# Fitting an antibody to the helical face of an HMA domain

This site on an HMA domain-containing protein from Hyphomicrobiales poses a mixed chemical problem. Acidic and basic side chains share a helix with small nonpolar ones, and the helix ends in a turn where backbone is exposed. A binder has to cover the greasy patches while compensating polar groups for the water they lose.

The target sequence: MPKRLSDEMLRTVEAVVRDRMGADVTLDINAVAEEVRVVFADRNVPCEDIAASVAQFAAQCGYPVEFAALAPQAD

The starting antibody Fv: VH: QVQLVQSGAEVKKPGASVKVSCKAFGYTFTDHKIHWVRQAPGQGLEWVGWINPRRGNTNYAQKFQGRVTMTRDTSISTAYMELSRLRSDDTAVYYCARWISKGMPSDIWGQGTMVTVSS VL: DIQMTQSPSSVSASVGDRVTIACRASESVVIYLNWYQQRPGKAPQLLIYAADTLQSGVPSRFSGSGSGTDFTLTINSLQPEDFATYYCQQGLEAPYTFGGGTKLEIK

The two are predicted to dock like this:
Amino acid sequence: MPKRLSDEMLRTVEAVVRDRMGADVTLDINAVAEEVRVVFADRNVPCEDIAASVAQFAAQCGYPVEFAALAPQAD
Amino acid sequence: QVQLVQSGAEVKKPGASVKVSCKAFGYTFTDHKIHWVRQAPGQGLEWVGWINPRRGNTNYAQKFQGRVTMTRDTSISTAYMELSRLRSDDTAVYYCARWISKGMPSDIWGQGTMVTVSS
Amino acid sequence: DIQMTQSPSSVSASVGDRVTIACRASESVVIYLNWYQQRPGKAPQLLIYAADTLQSGVPSRFSGSGSGTDFTLTINSLQPEDFATYYCQQGLEAPYTFGGGTKLEIK
């Protein structure tokens, strides 16, 4: 079951996105999600749920995005 | 060797402007933000703002908005901070620092530039 | 703006002592808390980032802990070169505010 992100996690998503957009041409959704997941590892929130929030925030800000780390090619 | 080298000390009168330079060595200047931090004599550290050398965009602390301008010249790997309408309480050492990322922030600092504002 | 409060503002200690310095944020900064050492007349130097990660070249007698709003810097077995001023800084969001500093003096 996906878990709703806490306000603290959502705020962290925003902070990491803003920090990376200074350095990156496009935002790697899965890399940001993994960074946030590691920071909040004790919450056991699946990276996919974090990635959804990252994508939503990036879209609200108009940031160019890509996916790399969460796109498994084989099961 | 990675380092940031700043311009020399300045003495200014109230109402004047000052422009401090910060030249980067030993890394790709456009890869990392430059943060500016000041320290009045005997006081703590105060964040002024940052510049992204690749894009040229900036972020300033509210108290400096309207008086500070941060720029860069990528051809000489140099960042600049200009502070206008100087007051005596702007007397401080001004540092530039390289900001790698949220996970490894200001790892390299310039030597500091003393700016003295007196009549 | 996130306000950072350090305590104590100064501490006197002897070589070999264990010292702890506290830093409190007015709202959660998660783990984005940095510690700097500043010797007189010198630029600050990064000691610890992400609350508990030692910067390369920093002696293991330094350690950091905490998350959220409450953080500590611990120096085990003080050495003469450790007498300096220490600053915390939140790195979560701009403005990246500093604590007021803690001056560590020799007793």

Numbering runs sequentially along each chain. Antibody residues are labelled heavy or light, and unlabelled residues belong to the target. Every structure and change in binding here comes from computation, not experiment. Each trial mutates the baseline, the best design so far.

## The helix and its closing turn

Trial 1 makes heavy N52G, light I31P and light E93I. The asparagine hydrogen-bonds to the G22 backbone, the isoleucine rests on V39, and the glutamate pairs with R11. Do these mutations reduce affinity?

Result: Yes, predicted affinity falls, and the baseline stays. The variant has no reliable pose. Losing polar partners could matter, as could a proline constraining its loop.

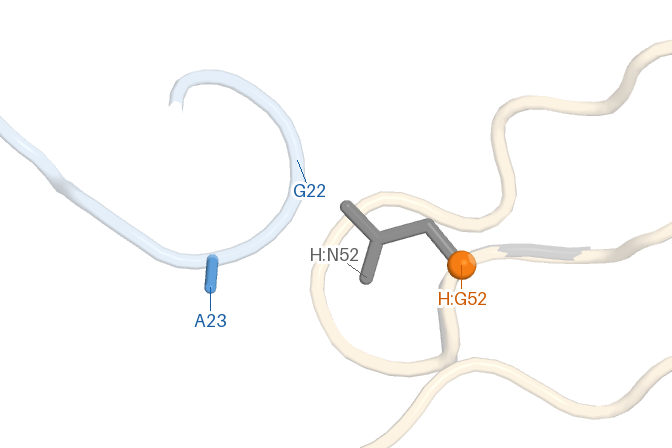
Heavy N52G near G22 and A23, with the variant laid onto the earlier pose (old side chain gray, new orange, target residues blue). These views use one predicted model apiece and draw its polar contacts as dashes; the text follows the consensus of the predictions, so the two can differ.

Trial 2 tries heavy N52A at that same G22 contact, with light L92I, where leucine touches A15. Which way does binding move?

Result: Upward, by prediction, and this becomes the baseline. Heavy A52 still touches G22, light I92 leans on R11, heavy K33 bonds to the D19 backbone, and heavy R54 reaches V25. The asparagine's hydrogen bond appears dispensable, though either mutation could supply the gain.

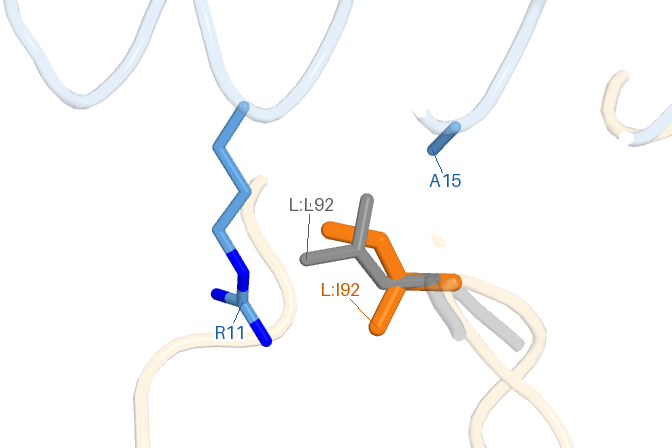
Light L92I with R11 and A15.

Trial 3 combines heavy K33Y and heavy A52I, replacing the lysine bonded to D19's backbone and the alanine against G22. Is this an upgrade?

Result: No, it is a large predicted downgrade and is dropped. No trustworthy pose emerges. Enlarging two nearby residues may crowd the turn in this setting.

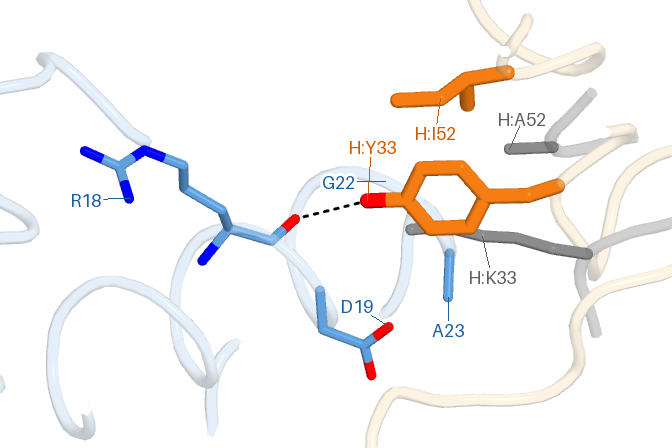
Heavy K33Y and heavy A52I with R18, D19, G22 and A23.

Trial 4 makes heavy R54K, heavy K102L and light V30W. The arginine contacts A23 and V25, the lysine lies along A15, V16 and D19, and the valine meets E8 and F40. Would this be a step backward?

Result: Yes, modelled binding worsens sharply, so the baseline holds. Without a dependable structure the cause is unclear, though tryptophan may be too large for valine's space.

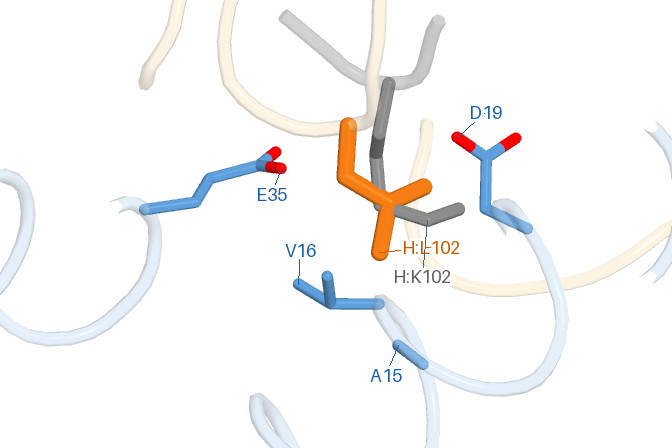
Heavy K102L with A15, V16, D19 and E35.

Trial 5 pairs heavy K33Q with heavy R54K. The old residues hydrogen-bond to the backbones of D19 and A23, respectively. Would the variant bind less well?

Result: Yes, it is expected to, and it is set aside. Heavy Q33 only grazes D19 and G22, while heavy K54 still touches V25. Both backbone bonds disappear, a plausible cause.

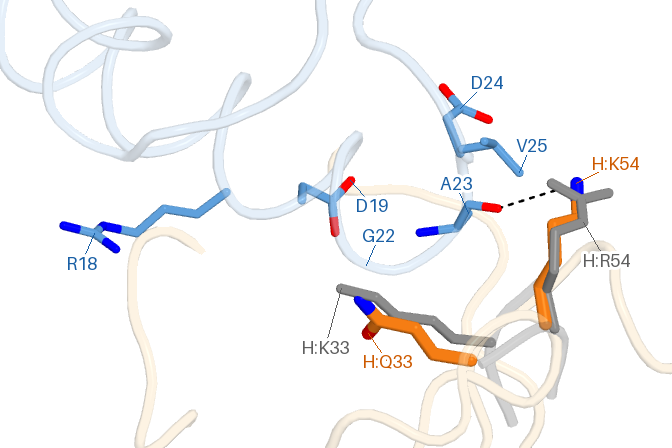
Heavy R54K and heavy K33Q with R18, D19 and G22 through V25.

Trial 6 makes heavy K33Y, heavy S106L and light I92F. The lysine bonds to D19's backbone, the serine has no lasting target contact, and the isoleucine touches R11. Is this bad news for binding?

Result: No, the prediction is good news, and all three mutations carry forward. Heavy Y33 lies against D19, G22 and A23 and hydrogen-bonds to their backbone, while heavy R55 and heavy N57 gain bonds to G22. Light F92 spreads across R11, T12 and A15. Broad rings probably suit these shallow surfaces, but no mutation is tested alone.

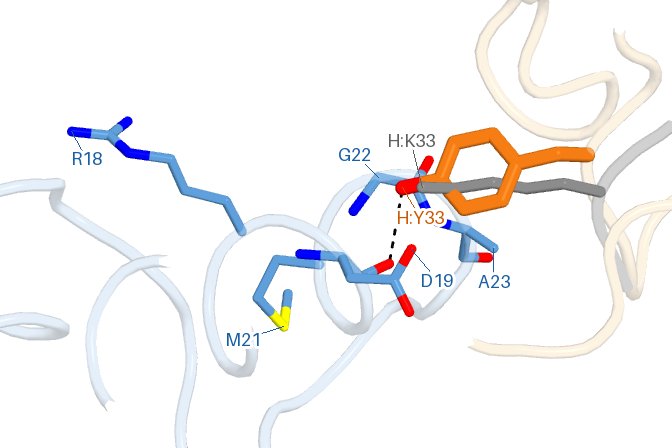
Heavy K33Y with R18, D19, M21, G22 and A23.

Trial 7 makes heavy Y33K, light D52S and light F92L. The tyrosine covers the turn, the aspartate has no steady target partner, and the phenylalanine spans R11, T12 and A15. Does affinity drop?

Result: Yes, computed affinity drops, and the rings stay. Heavy K33 forms a salt bridge with D19 but lacks tyrosine's backbone bonds, and light L92 misses T12. The new charge pair apparently cannot repay those losses.

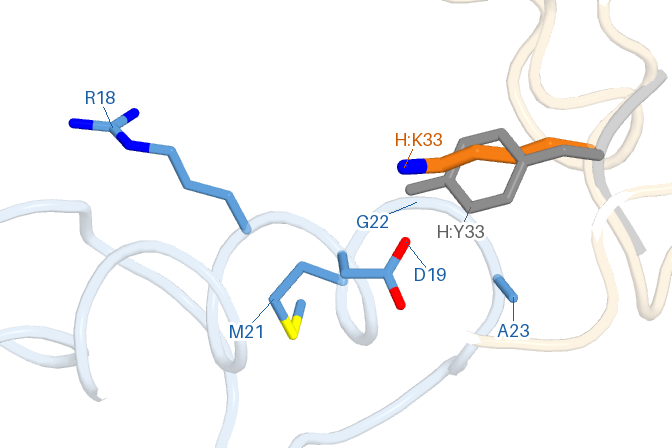
Heavy Y33K with R18, D19, M21, G22 and A23.

## Along the helix from E8 to D19

Trial 8 combines heavy Y33F, heavy K102E and light S28H. The tyrosine bonds to the turn's backbone, the lysine contacts A15, V16 and D19, and the serine bonds to E8 and R11. In which direction does binding change?

Result: Steeply downward in the prediction, leaving the baseline unchanged. The pose is uncertain, but phenylalanine lacks tyrosine's hydroxyl, and glutamate could repel D19.

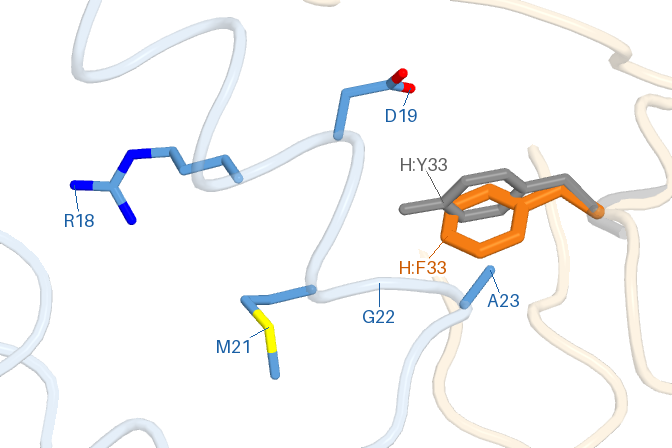
Heavy Y33F, laid onto the earlier pose, with R18, D19, M21, G22 and A23.

Trial 9 makes heavy W99R and light Y32L. The tryptophan donates a hydrogen bond to D19, and the tyrosine sits against T12. Is the pair an upgrade?

Result: No, it is a major computed downgrade and is discarded. Arginine might seem a natural partner for D19, but no convincing pose supports that. Removing two rings may cost the interface its shape.

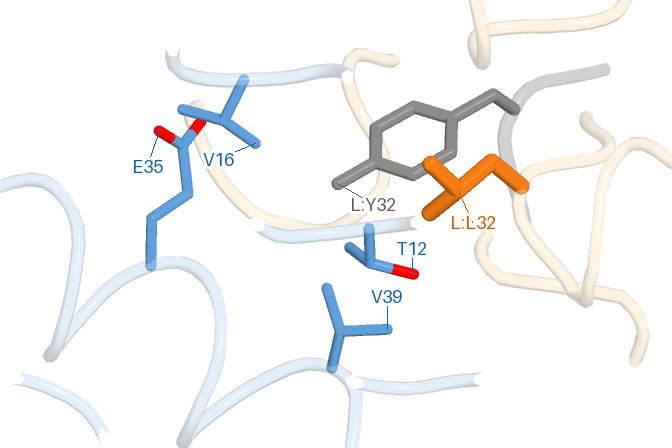
Light Y32L with T12, V16, E35 and V39.

Trial 10 makes heavy K102R, light S28Y and light E93Q. The lysine runs along A15, V16 and D19, the serine bonds to E8 and R11, and the glutamate now only brushes R11. Is this a step backward?

Result: Yes, a long one for predicted binding, and the baseline stands. With no reliable pose, contacts cannot explain it. Tyrosine's bulk is one suspect.

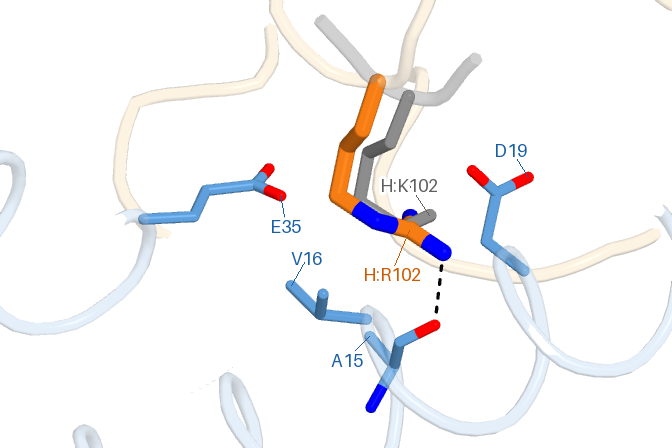
Heavy K102R with A15, V16, D19 and E35.

Trial 11 pairs heavy R54K with light F92N. The arginine bonds to A23's backbone, and the phenylalanine covers R11, T12 and A15. Would this bind less well than the baseline?

Result: Yes, far less well by prediction, so neither mutation is kept. Heavy K54 trades the backbone bond for a salt bridge with D24. Light N92 makes no stable contact, and light E27 loses its bridge to R11. Uncovering the helix is a likely contributor.

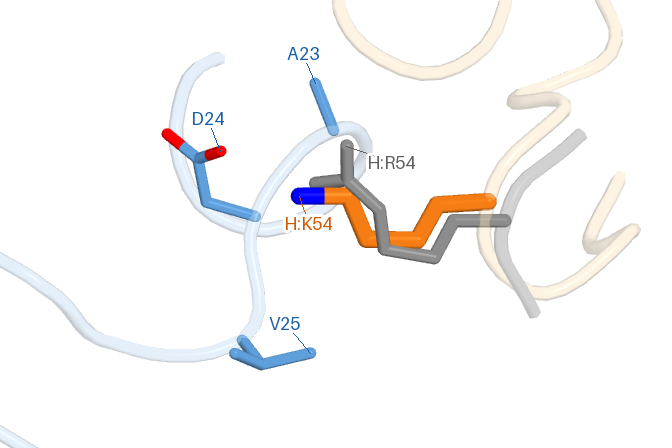
Heavy R54K with A23, D24 and V25.

## The heavy chain loops around the helix end

Trial 12 makes heavy A52I, heavy G103K and heavy P105G. The alanine scarcely reaches G22 and A23, while the glycine and proline, both in CDR-H3, have no steady target contact. Is this bad news?

Result: No, it is very good news: predicted binding improves greatly, giving a new baseline. Heavy I52 meets the nonpolar M21, and heavy H32 forms a backbone-to-backbone hydrogen bond with G22. Heavy Y33 shifts its hydrogen bonding to R18's backbone.

Neither new CDR-H3 residue engages the target, so any contribution may come through loop shape. Heavy Y33 and heavy I52 fare badly together in trial 3, which suggests that their fit depends on the surrounding residues.

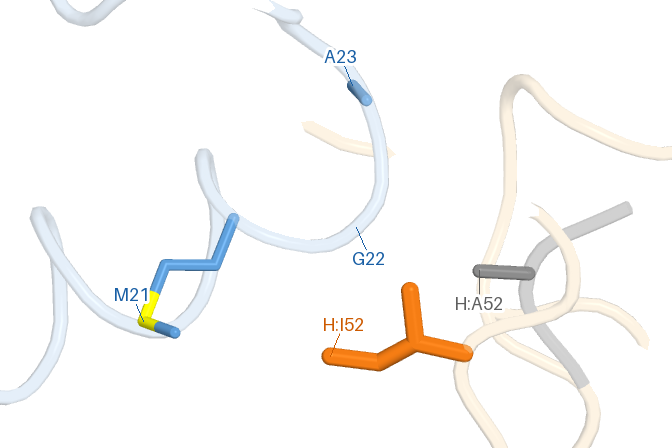
Heavy A52I with M21, G22 and A23.

Trial 13 makes heavy Y33D, heavy M104K and light S28I. The tyrosine contacts R18, D19 and G22, the methionine rests on A15 and D19, and the serine bonds to E8. Do these mutations reduce affinity?

Result: Yes, modelled affinity falls sharply, and the baseline stays. Heavy D33 puts negative charge beside D19, heavy K104 disengages, and light I28 touches E8 without a hydrogen bond. The pose shifts and several contacts at the turn vanish, plausibly through repulsion and lost packing.

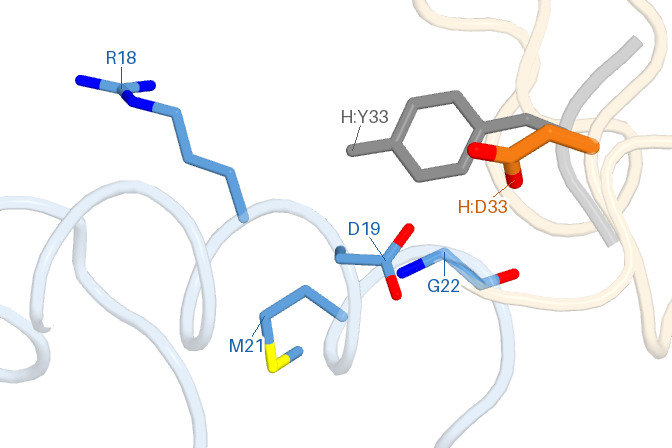
Heavy Y33D with R18, D19, M21 and G22.

Trial 14 combines heavy K102G, light S28R and light I31V. The lysine now leans on R20 and bonds to D19 through its own backbone. The serine bonds to E8, and the isoleucine skims V39. Which way does binding go?

Result: Downward, by prediction, so the variant is dropped. Heavy G102 keeps the D19 bond but loses R20, light R28 forms a salt bridge with E8, and light V31 remains marginal. Lost packing or a floppier loop may outweigh the bridge.

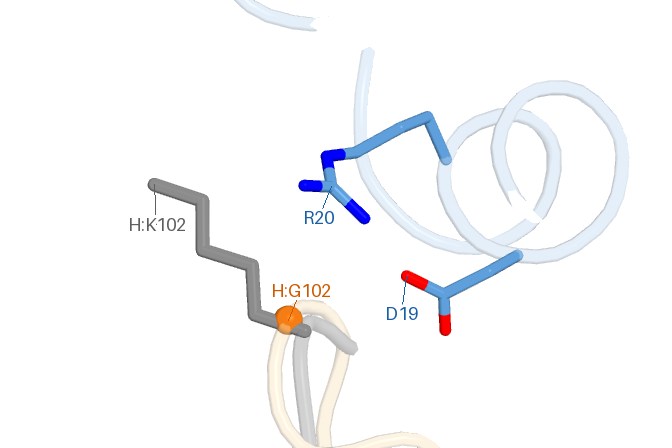
Heavy K102G with D19 and R20.

Trial 15 makes heavy W99Y and heavy M104R. The tryptophan bonds to D19, and the methionine covers A15 and D19. Is this an upgrade?

Result: No, it is a large predicted downgrade and is not kept. Heavy Y99 preserves the D19 bond, but heavy R104 finds no steady partner, and the bond between heavy H32 and G22 is lost. As in trial 13, a charged residue seems a poor substitute for methionine, though neither trial isolates it.

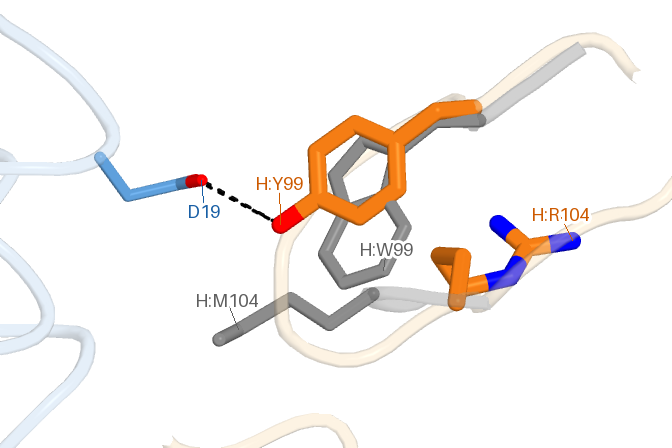
Heavy W99Y and heavy M104R near D19, with the old binder laid onto the new pose.

## The whole interface

The best design comes from trial 12. It has a confidently modelled interface and is predicted to bind far better than the start. It carries heavy K33Y, heavy N52I, heavy G103K, heavy P105G, heavy S106L and light L92F.

Its sequence: VH: QVQLVQSGAEVKKPGASVKVSCKAFGYTFTDHYIHWVRQAPGQGLEWVGWIIPRRGNTNYAQKFQGRVTMTRDTSISTAYMELSRLRSDDTAVYYCARWISKKMGLDIWGQGTMVTVSS VL: DIQMTQSPSSVSASVGDRVTIACRASESVVIYLNWYQQRPGKAPQLLIYAADTLQSGVPSRFSGSGSGTDFTLTINSLQPEDFATYYCQQGFEAPYTFGGGTKLEIK

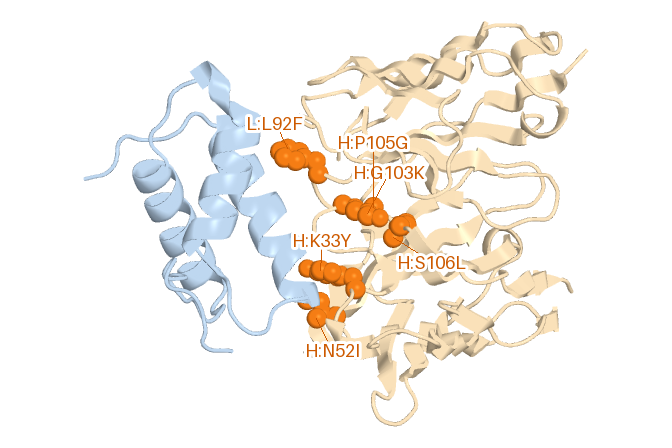
The final complex, with the target pale blue, the binder pale orange, and side chains that differ from the start as orange spheres.

At the helix end, the predictions favor close packing combined with hydrogen bonds to target backbone. That means a hydroxyl-bearing ring at heavy Y33, a nonpolar heavy I52 against M21, and long donors at heavy R54 and heavy R55. Around D19, they favor hydrogen bonds from heavy W99, heavy S101 and the heavy K102 backbone, with uncharged heavy M104 alongside.

Farther along the helix, the favored design lays aromatic light F92 and light Y32 around T12, and compact light V30 against E8 and F40. Small, polar light S28 bonds to E8, while acidic light E27 and light E93 pair with R11.

Because mutations come in groups, these preferences are inferences. The predictions argue against placing an acid beside D19, swapping heavy M104 for a charged residue, removing the rings that cover the helix, or giving up packing and backbone bonds for a new salt bridge.